Engineer: How does an antibody grip a surface where lysines, an arginine and aspartates lie among nonpolar side chains? That is the problem at this site on a DUF2442 domain-containing protein from Pseudomonadota.

The target sequence: MHKHNIRQAKYHDGYKIFLGFDDGLKGIVDLKNFIFNNSFSAFKRLQDKNQFKNFILENHTLAWGNDLDLAPEFLYDLLKKTIKN

The starting antibody Fv: VH: DVQLQESGPSLVKPSQTLSLTCSVTGDSITSSSWSWIRKFPGNRLEYMGYVDYDGDTYYNPSLKSRISITRDTSKNQYYLDLNSVTTEDTATYYCANRSLDYWGQGTLVTVSA VL: DIVLTQSPATLSVTPGNSVSLSCRASQSVYKILHWYQQKSHESPRLLIKFANELESGIPSRFSGSGSGTDFTLSINSVETEDFGMYFCQQEEAEPDTFGGGTKLEIK

Folding the sequences together gives this model.
Amino acid sequence: MHKHNIRQAKYHDGYKIFLGFDDGLKGIVDLKNFIFNNSFSAFKRLQDKNQFKNFILENHTLAWGNDLDLAPEFLYDLLKKTIKN
Amino acid sequence: DVQLQESGPSLVKPSQTLSLTCSVTGDSITSSSWSWIRKFPGNRLEYMGYVDYDGDTYYNPSLKSRISITRDTSKNQYYLDLNSVTTEDTATYYCANRSLDYWGQGTLVTVSA
Amino acid sequence: DIVLTQSPATLSVTPGNSVSLSCRASQSVYKILHWYQQKSHESPRLLIKFANELESGIPSRFSGSGSGTDFTLSINSVETEDFGMYFCQQEEAEPDTFGGGTKLEIK
């Protein structure tokens, strides 16, 4: 079982982040639709761009403190979908 | 430490297929994605394409009808085939990882009648 | 394709002096631009990632700046080991593209 670790992340603009995974998959993900989806109230504070861009890499994924993070598999799948479109 | 080494012919005739091998040591080729890059006379660099850990490929659209990148996981090698070469394909060819932080030493391939 | 134009093509410098190398992109690459060094008979070596982030093991006399379309690589107090070719590279859009390079040579 391989795991999808993010080895680098760079804020791009808006709600976009450049991601590089340890297996070489890389590119820009757009998280706007996810962040503005009302199903996950814990993510509402990331609608503020200043909070969104203040991420860190923690446990090999994007995190914003206070146990707010995204599954690396979610980000990987989103990036693969972005590249194929 | 990951190390990459190109091998193959240094001279290829026009209209033939240019075939190169990259031997990877220090990591399994199934754990990453692997690239080919070339540098033309005059120092222009061109990203040619990659093969990923699943064996899927990306090819630069400028080369897509002529390029093939394959791998042999049992030998820990991946390969470049460039069909129908012309003198404009004369270049130093590099293998590298997808992130371009590990490079081979490069091999000069001259296309000449 | 995103075109990266590097200037000057050749830069002559006396060791100990400082220099700046330019890379201009044909459209915004935001901060998704990297710098490489290539010495004679060697492969390219990553120096700077994301415009201004120094790669591990690279001397602190190297620095980068810029975003969008205009980028600069600076070398403070050039040492003899720094002579060679310098390339910028963008990952903003596929295919990845490289600048034409700047040759740094001894004056």

Analyst: It has to pair charges and cover nonpolar surface together. Every structure and change in binding here is computed, and none is measured. Antibody residues carry H: for the heavy chain or L: for the light, while target residues have no prefix. Numbering is sequential along each chain, rather than by an antibody scheme. Each trial is compared with the template, the best design so far.

Engineer: What does L:glutamate 92 to tyrosine do in CDR-L3?

Analyst: Predicted binding is much weaker. L:Glu92 lies against the target's His12 and hydrogen-bonds to it. The variant has no reliable pose, so its contacts are unknown, but a bulky ring may be unable to replace the carboxylate as a partner for histidine.

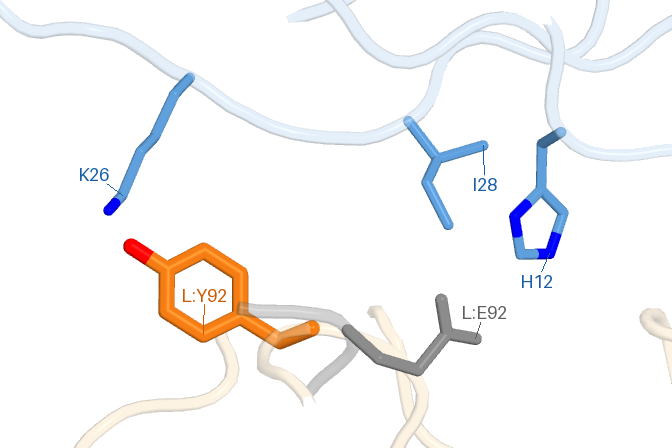
L:glutamate 92 to tyrosine, with the old side chain gray, the new one orange, and target His12, Lys26 and Ile28 blue. Dashes in these pictures mark polar contacts in a single prediction; the text counts only contacts that most of the models share.

Engineer: And L:glutamate 53 to glutamine, in CDR-L2?

Analyst: That gives far weaker predicted binding. L:Glu53 forms a salt bridge with Lys10 on a target strand, and the variant cannot be placed with confidence. Glutamine keeps nearly the same shape without the charge, which suggests that the charge matters.

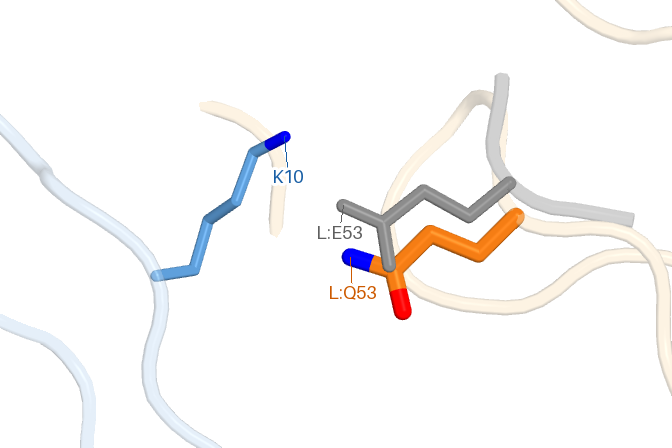
L:glutamate 53 to glutamine, laid onto the template's pose beside target Lys10.

Engineer: In the same loop, what about L:phenylalanine 50 to tyrosine?

Analyst: Binding is predicted to be much weaker. L:Phe50 rests against Gln8, Lys10 and Phe18. Tyrosine adds only a hydroxyl, yet no dependable complex emerges. Perhaps that group finds neither room nor a hydrogen-bond partner.

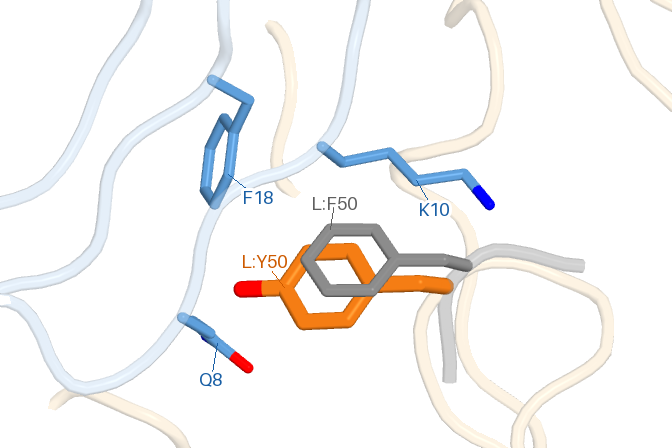
L:phenylalanine 50 to tyrosine, overlaid on the template's pose with target Gln8, Lys10 and Phe18.

Engineer: How does H:arginine 98 to phenylalanine fare in CDR-H3?

Analyst: Predicted binding weakens sharply. H:Arg98 packs against Gly24 and Lys26 and makes a backbone hydrogen bond to Lys26, although this brings two positive charges close. Phenylalanine removes one charge but leaves the pose uncertain. A rigid ring may fit poorly where a flexible chain lies.

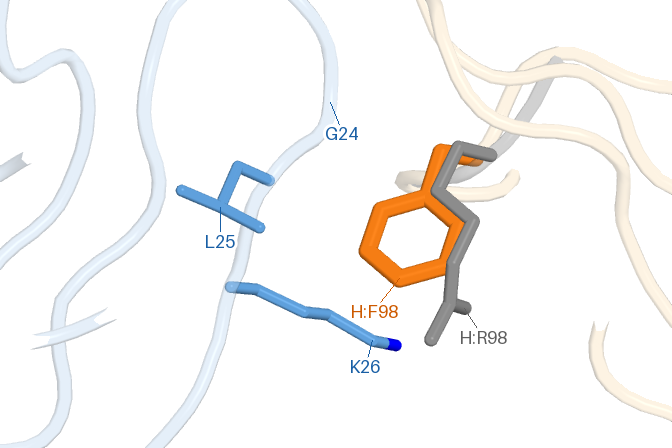
H:arginine 98 to phenylalanine, with target Gly24, Leu25 and Lys26.

Engineer: What comes of L:lysine 31 to tryptophan, in CDR-L1?

Analyst: Much weaker predicted binding. L:Lys31 leans on the target's Lys10, plausibly through their hydrocarbon stems. With tryptophan there is no trustworthy arrangement to inspect, so crowding by the larger side chain is only a guess.

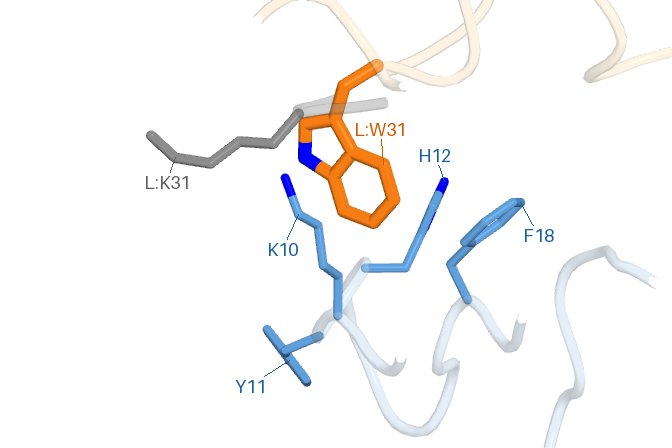
L:lysine 31 to tryptophan, with target Lys10, Tyr11, His12 and Phe18.

Engineer: What about H:arginine 98 to leucine?

Analyst: Predicted binding is weaker, though the loss is smaller than with phenylalanine. Leucine keeps the packing against Gly24 and Lys26 and the backbone hydrogen bond, while shedding the like charge. These contacts do not explain the loss. Removing an apparent repulsion does not guarantee a gain.

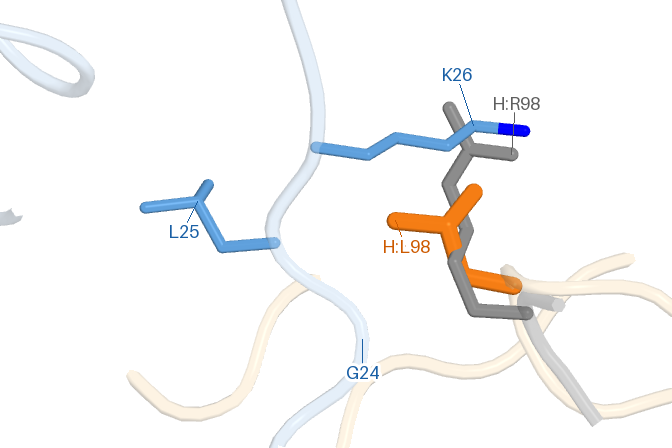
H:arginine 98 to leucine, beside target Gly24, Leu25 and Lys26.

Engineer: And H:serine 32 to alanine, in CDR-H1?

Analyst: Predicted binding is about the same, so the template keeps serine. H:Ser32 only grazes Asp22, Asp23 and Gly24, and alanine just brushes Asp23. The serine hydroxyl seems to contribute little.

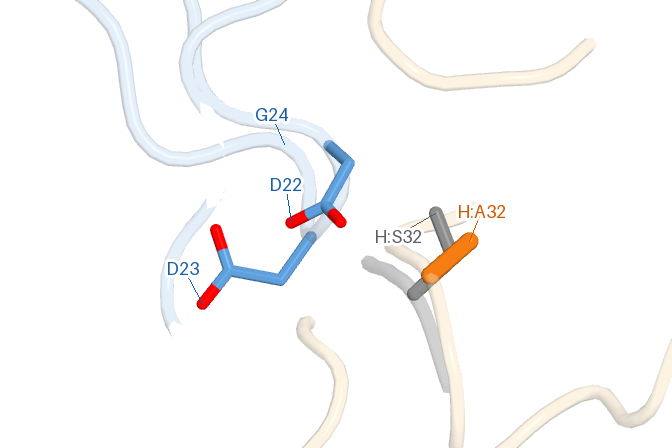
H:serine 32 to alanine, with target Asp22, Asp23 and Gly24.

Engineer: What happens with L:glutamate 53 to serine?

Analyst: This substitution makes predicted binding far weaker. Serine is short and neutral, unable to form the salt bridge to Lys10, and the variant's placement is unresolved. Together with glutamine, it suggests that polarity alone cannot replace the negative charge.

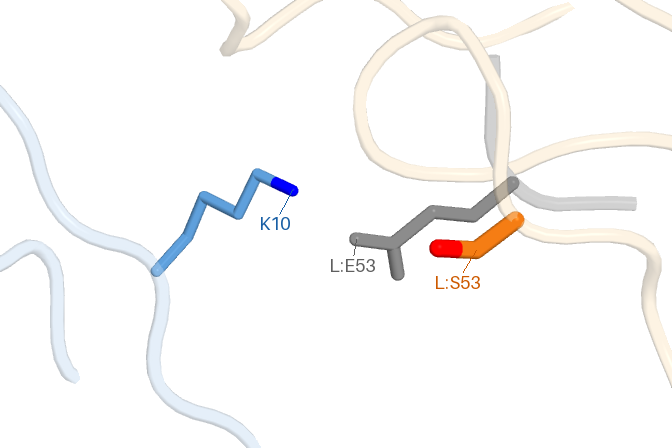
L:glutamate 53 to serine, beside target Lys10.

Engineer: What does H:serine 33 to tyrosine do in CDR-H1?

Analyst: Predicted binding is stronger, and this becomes the template. H:Ser33 makes two hydrogen bonds to the backbone of Asp23, one through its own backbone and one through its side chain. Tyrosine keeps the first and trades the second for packing across Asp23, Gly24 and Leu25. The broader contact apparently outweighs both that loss and the loss of a hydrogen bond from H:Ser99 to Arg7.

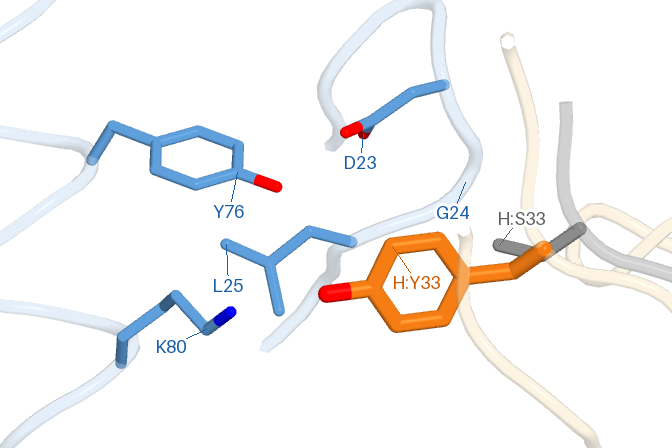
H:serine 33 to tyrosine, with target Asp23, Gly24, Leu25, Tyr76 and Lys80.

Engineer: How about L:glutamate 92 to valine?

Analyst: Binding comes out much weaker in the prediction, with no convincing pose. Valine's side chain cannot reproduce the glutamate's hydrogen bond to His12. Since a small replacement and a large one both lose, the missing carboxylate is a likelier cause than size.

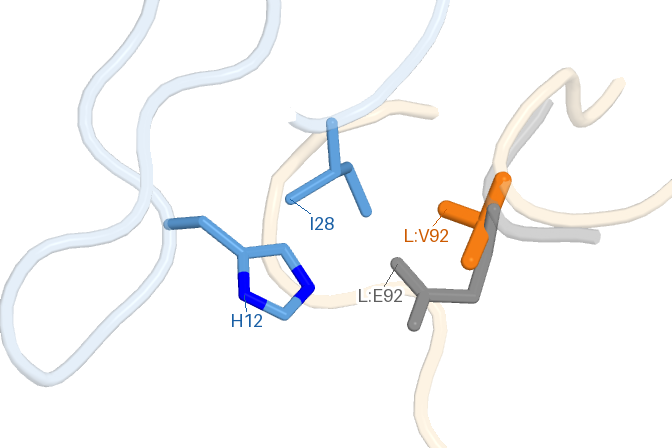
L:glutamate 92 to valine, with target His12 and Ile28.

Engineer: And L:phenylalanine 50 to leucine?

Analyst: Predicted binding is far weaker. Leucine still touches Gln8, Lys10 and Phe18, but L:Ile32 loses its packing against Lys10, and L:Asp96 its salt bridge with Lys26. The flat ring may seat the surrounding light chain in a way that a branched side chain cannot.

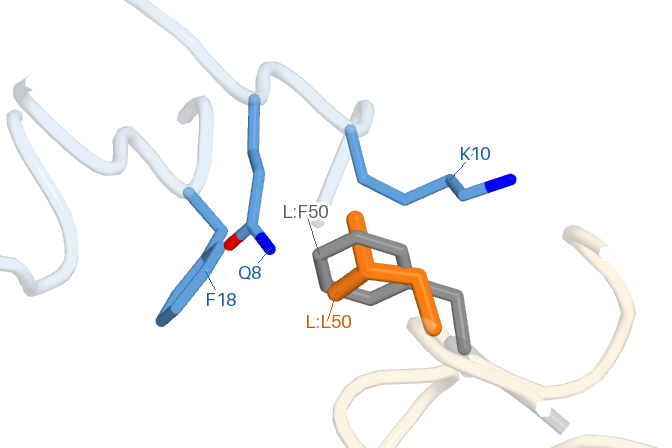
L:phenylalanine 50 to leucine, among target Gln8, Lys10 and Phe18.

Engineer: What does the trial of L:phenylalanine 50 to glutamate show?

Analyst: Again, much weaker predicted binding. An acid might in principle pair with Lys10, but no credible pose supports that. Giving up the ring's packing and putting a charge beside Phe18 is probably costly.

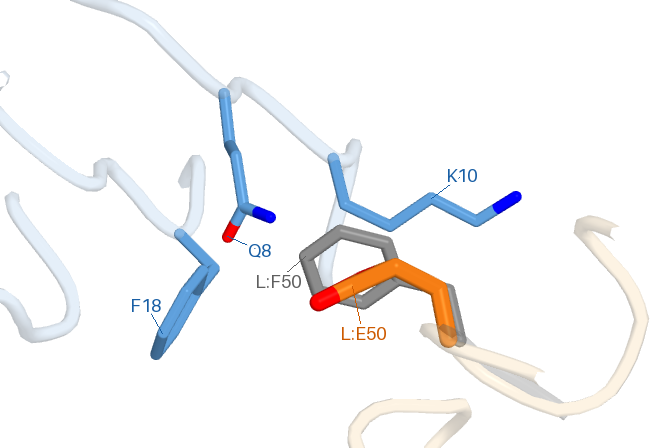
L:phenylalanine 50 to glutamate, laid onto the template's pose with target Gln8, Lys10 and Phe18.

Engineer: What about H:serine 32 to tyrosine?

Analyst: It yields stronger predicted binding and joins H:Tyr33 in the template. By this point H:Ser32 packs against Asp23, and tyrosine extends the contact to Asp22. The ring probably covers more of this target loop, which alanine, tried on the starting design, is too small to do.

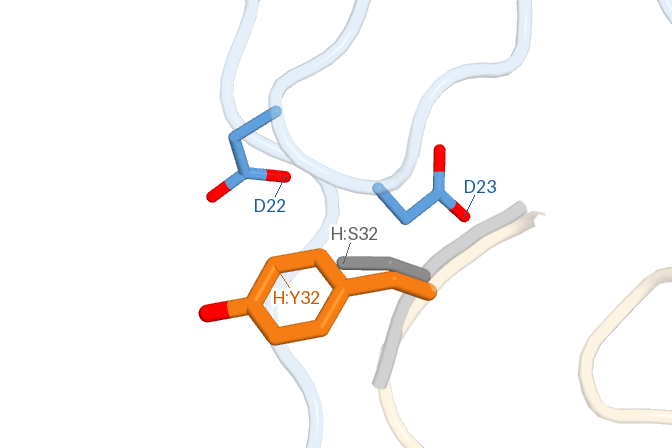
H:serine 32 to tyrosine, beside target Asp22 and Asp23.

Engineer: And H:tyrosine 33 to arginine?

Analyst: Predicted binding becomes much weaker. In the template, H:Tyr33 holds the backbone hydrogen bond with Asp23, covers Asp23 through Leu25, and hydrogen-bonds to Tyr76 on a helix. The arginine variant has no well-defined pose. Whatever attraction Asp23 offers a positive charge, it seems not to make up for the ring and hydroxyl.

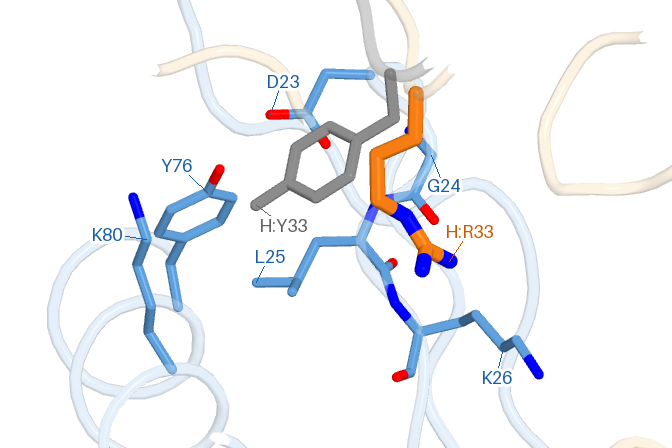
H:tyrosine 33 to arginine, overlaid on the template's pose with target Asp23 through Lys26, Tyr76 and Lys80.

Engineer: In CDR-L1, how does L:tyrosine 30 to leucine fare?

Analyst: The prediction is for far weaker binding. Leucine contacts His12 and Asp13 just as tyrosine does, but L:Ile32 no longer rests on Lys10. The aromatic ring may help position the loop, although the contacts only partly explain so large a drop.

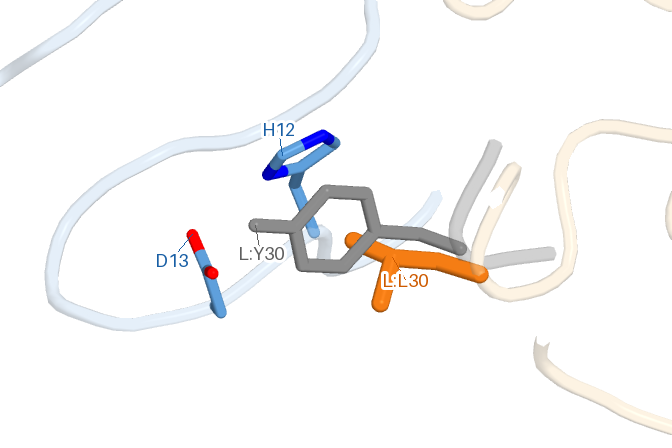
L:tyrosine 30 to leucine, with target His12 and Asp13.

Engineer: What follows from H:serine 99 to asparagine, in CDR-H3?

Analyst: Binding is predicted to be stronger, and the substitution is carried forward. H:Ser99, whose hydrogen bond to Arg7 is back in this template, gives way to a side chain that packs against Arg7 and hydrogen-bonds to the backbone of Phe21 and Asp22. The longer amide plausibly reaches groups that serine cannot. Elsewhere, L:Ile32 gains contact with His12, while L:Asp96 loses its salt bridge with Lys26.

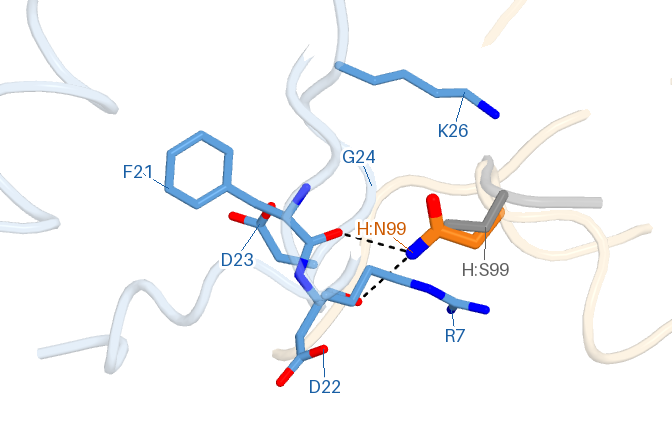
H:serine 99 to asparagine, with target Arg7, Phe21 through Gly24, and Lys26.

Engineer: And H:threonine 30 to serine, in CDR-H1?

Analyst: Predicted binding is essentially unchanged, and threonine stays. H:Thr30 makes a backbone hydrogen bond to His2, whereas serine has no consistent target contact. The contact between L:Ile32 and His12 also goes, so neither interaction appears to count for much.

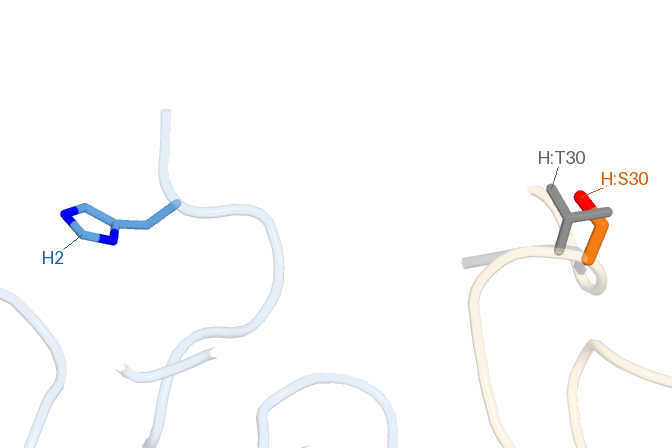
H:threonine 30 to serine, beside target His2.

Engineer: Which design is best overall?

Analyst: The one combining H:serine 32 to tyrosine, H:serine 33 to tyrosine and H:serine 99 to asparagine. Its predicted binding is far stronger than the starting design's, and its interface is modelled with confidence.

Its sequence: VH: DVQLQESGPSLVKPSQTLSLTCSVTGDSITSYYWSWIRKFPGNRLEYMGYVDYDGDTYYNPSLKSRISITRDTSKNQYYLDLNSVTTEDTATYYCANRNLDYWGQGTLVTVSA VL: DIVLTQSPATLSVTPGNSVSLSCRASQSVYKILHWYQQKSHESPRLLIKFANELESGIPSRFSGSGSGTDFTLSINSVETEDFGMYFCQQEEAEPDTFGGGTKLEIK

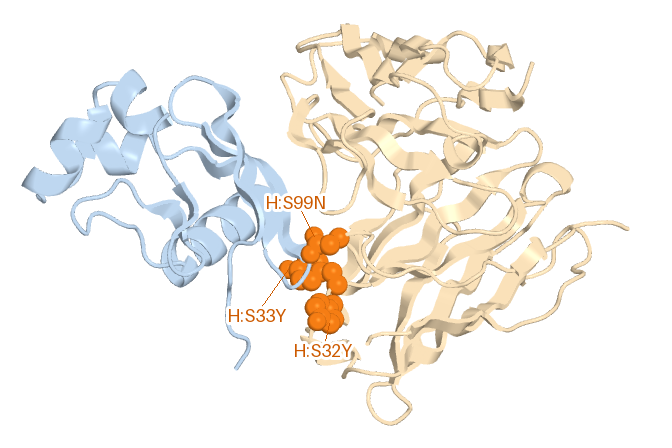
The whole final complex, with the target pale blue, the binder pale orange, and side chains that differ from the start as orange spheres.

Engineer: So what does this target want from a binder?

Analyst: On the heavy chain, the predictions favor close coverage of the target from Phe21 to Lys26. That means tyrosine rings at H:32 and H:33, an amide at H:99 to bond with the target's backbone, and arginine at H:98 despite the nearby Lys26.

On the light chain, they favor what is already there: the aromatic L:Tyr30 against His12 and Asp13, the plain ring of L:Phe50 against Gln8, Lys10 and Phe18, and L:Lys31 alongside Lys10. Carboxylates are preferred at L:53 for Lys10 and at L:92 for His12.

In the final model, further salt bridges join L:Glu91 to Lys26, H:Asp101 to Arg7, H:Asp52 and H:Asp54 to Lys80, and H:Asp56 to Lys84, though no trial tests their individual worth.

The predictions argue against neutralizing L:Glu53 or L:Glu92, replacing the rings at L:30, L:50 or H:33, putting tryptophan at L:31, or making H:98 hydrophobic. The gains come where a small heavy-chain serine gives way to a side chain that reaches more of the target.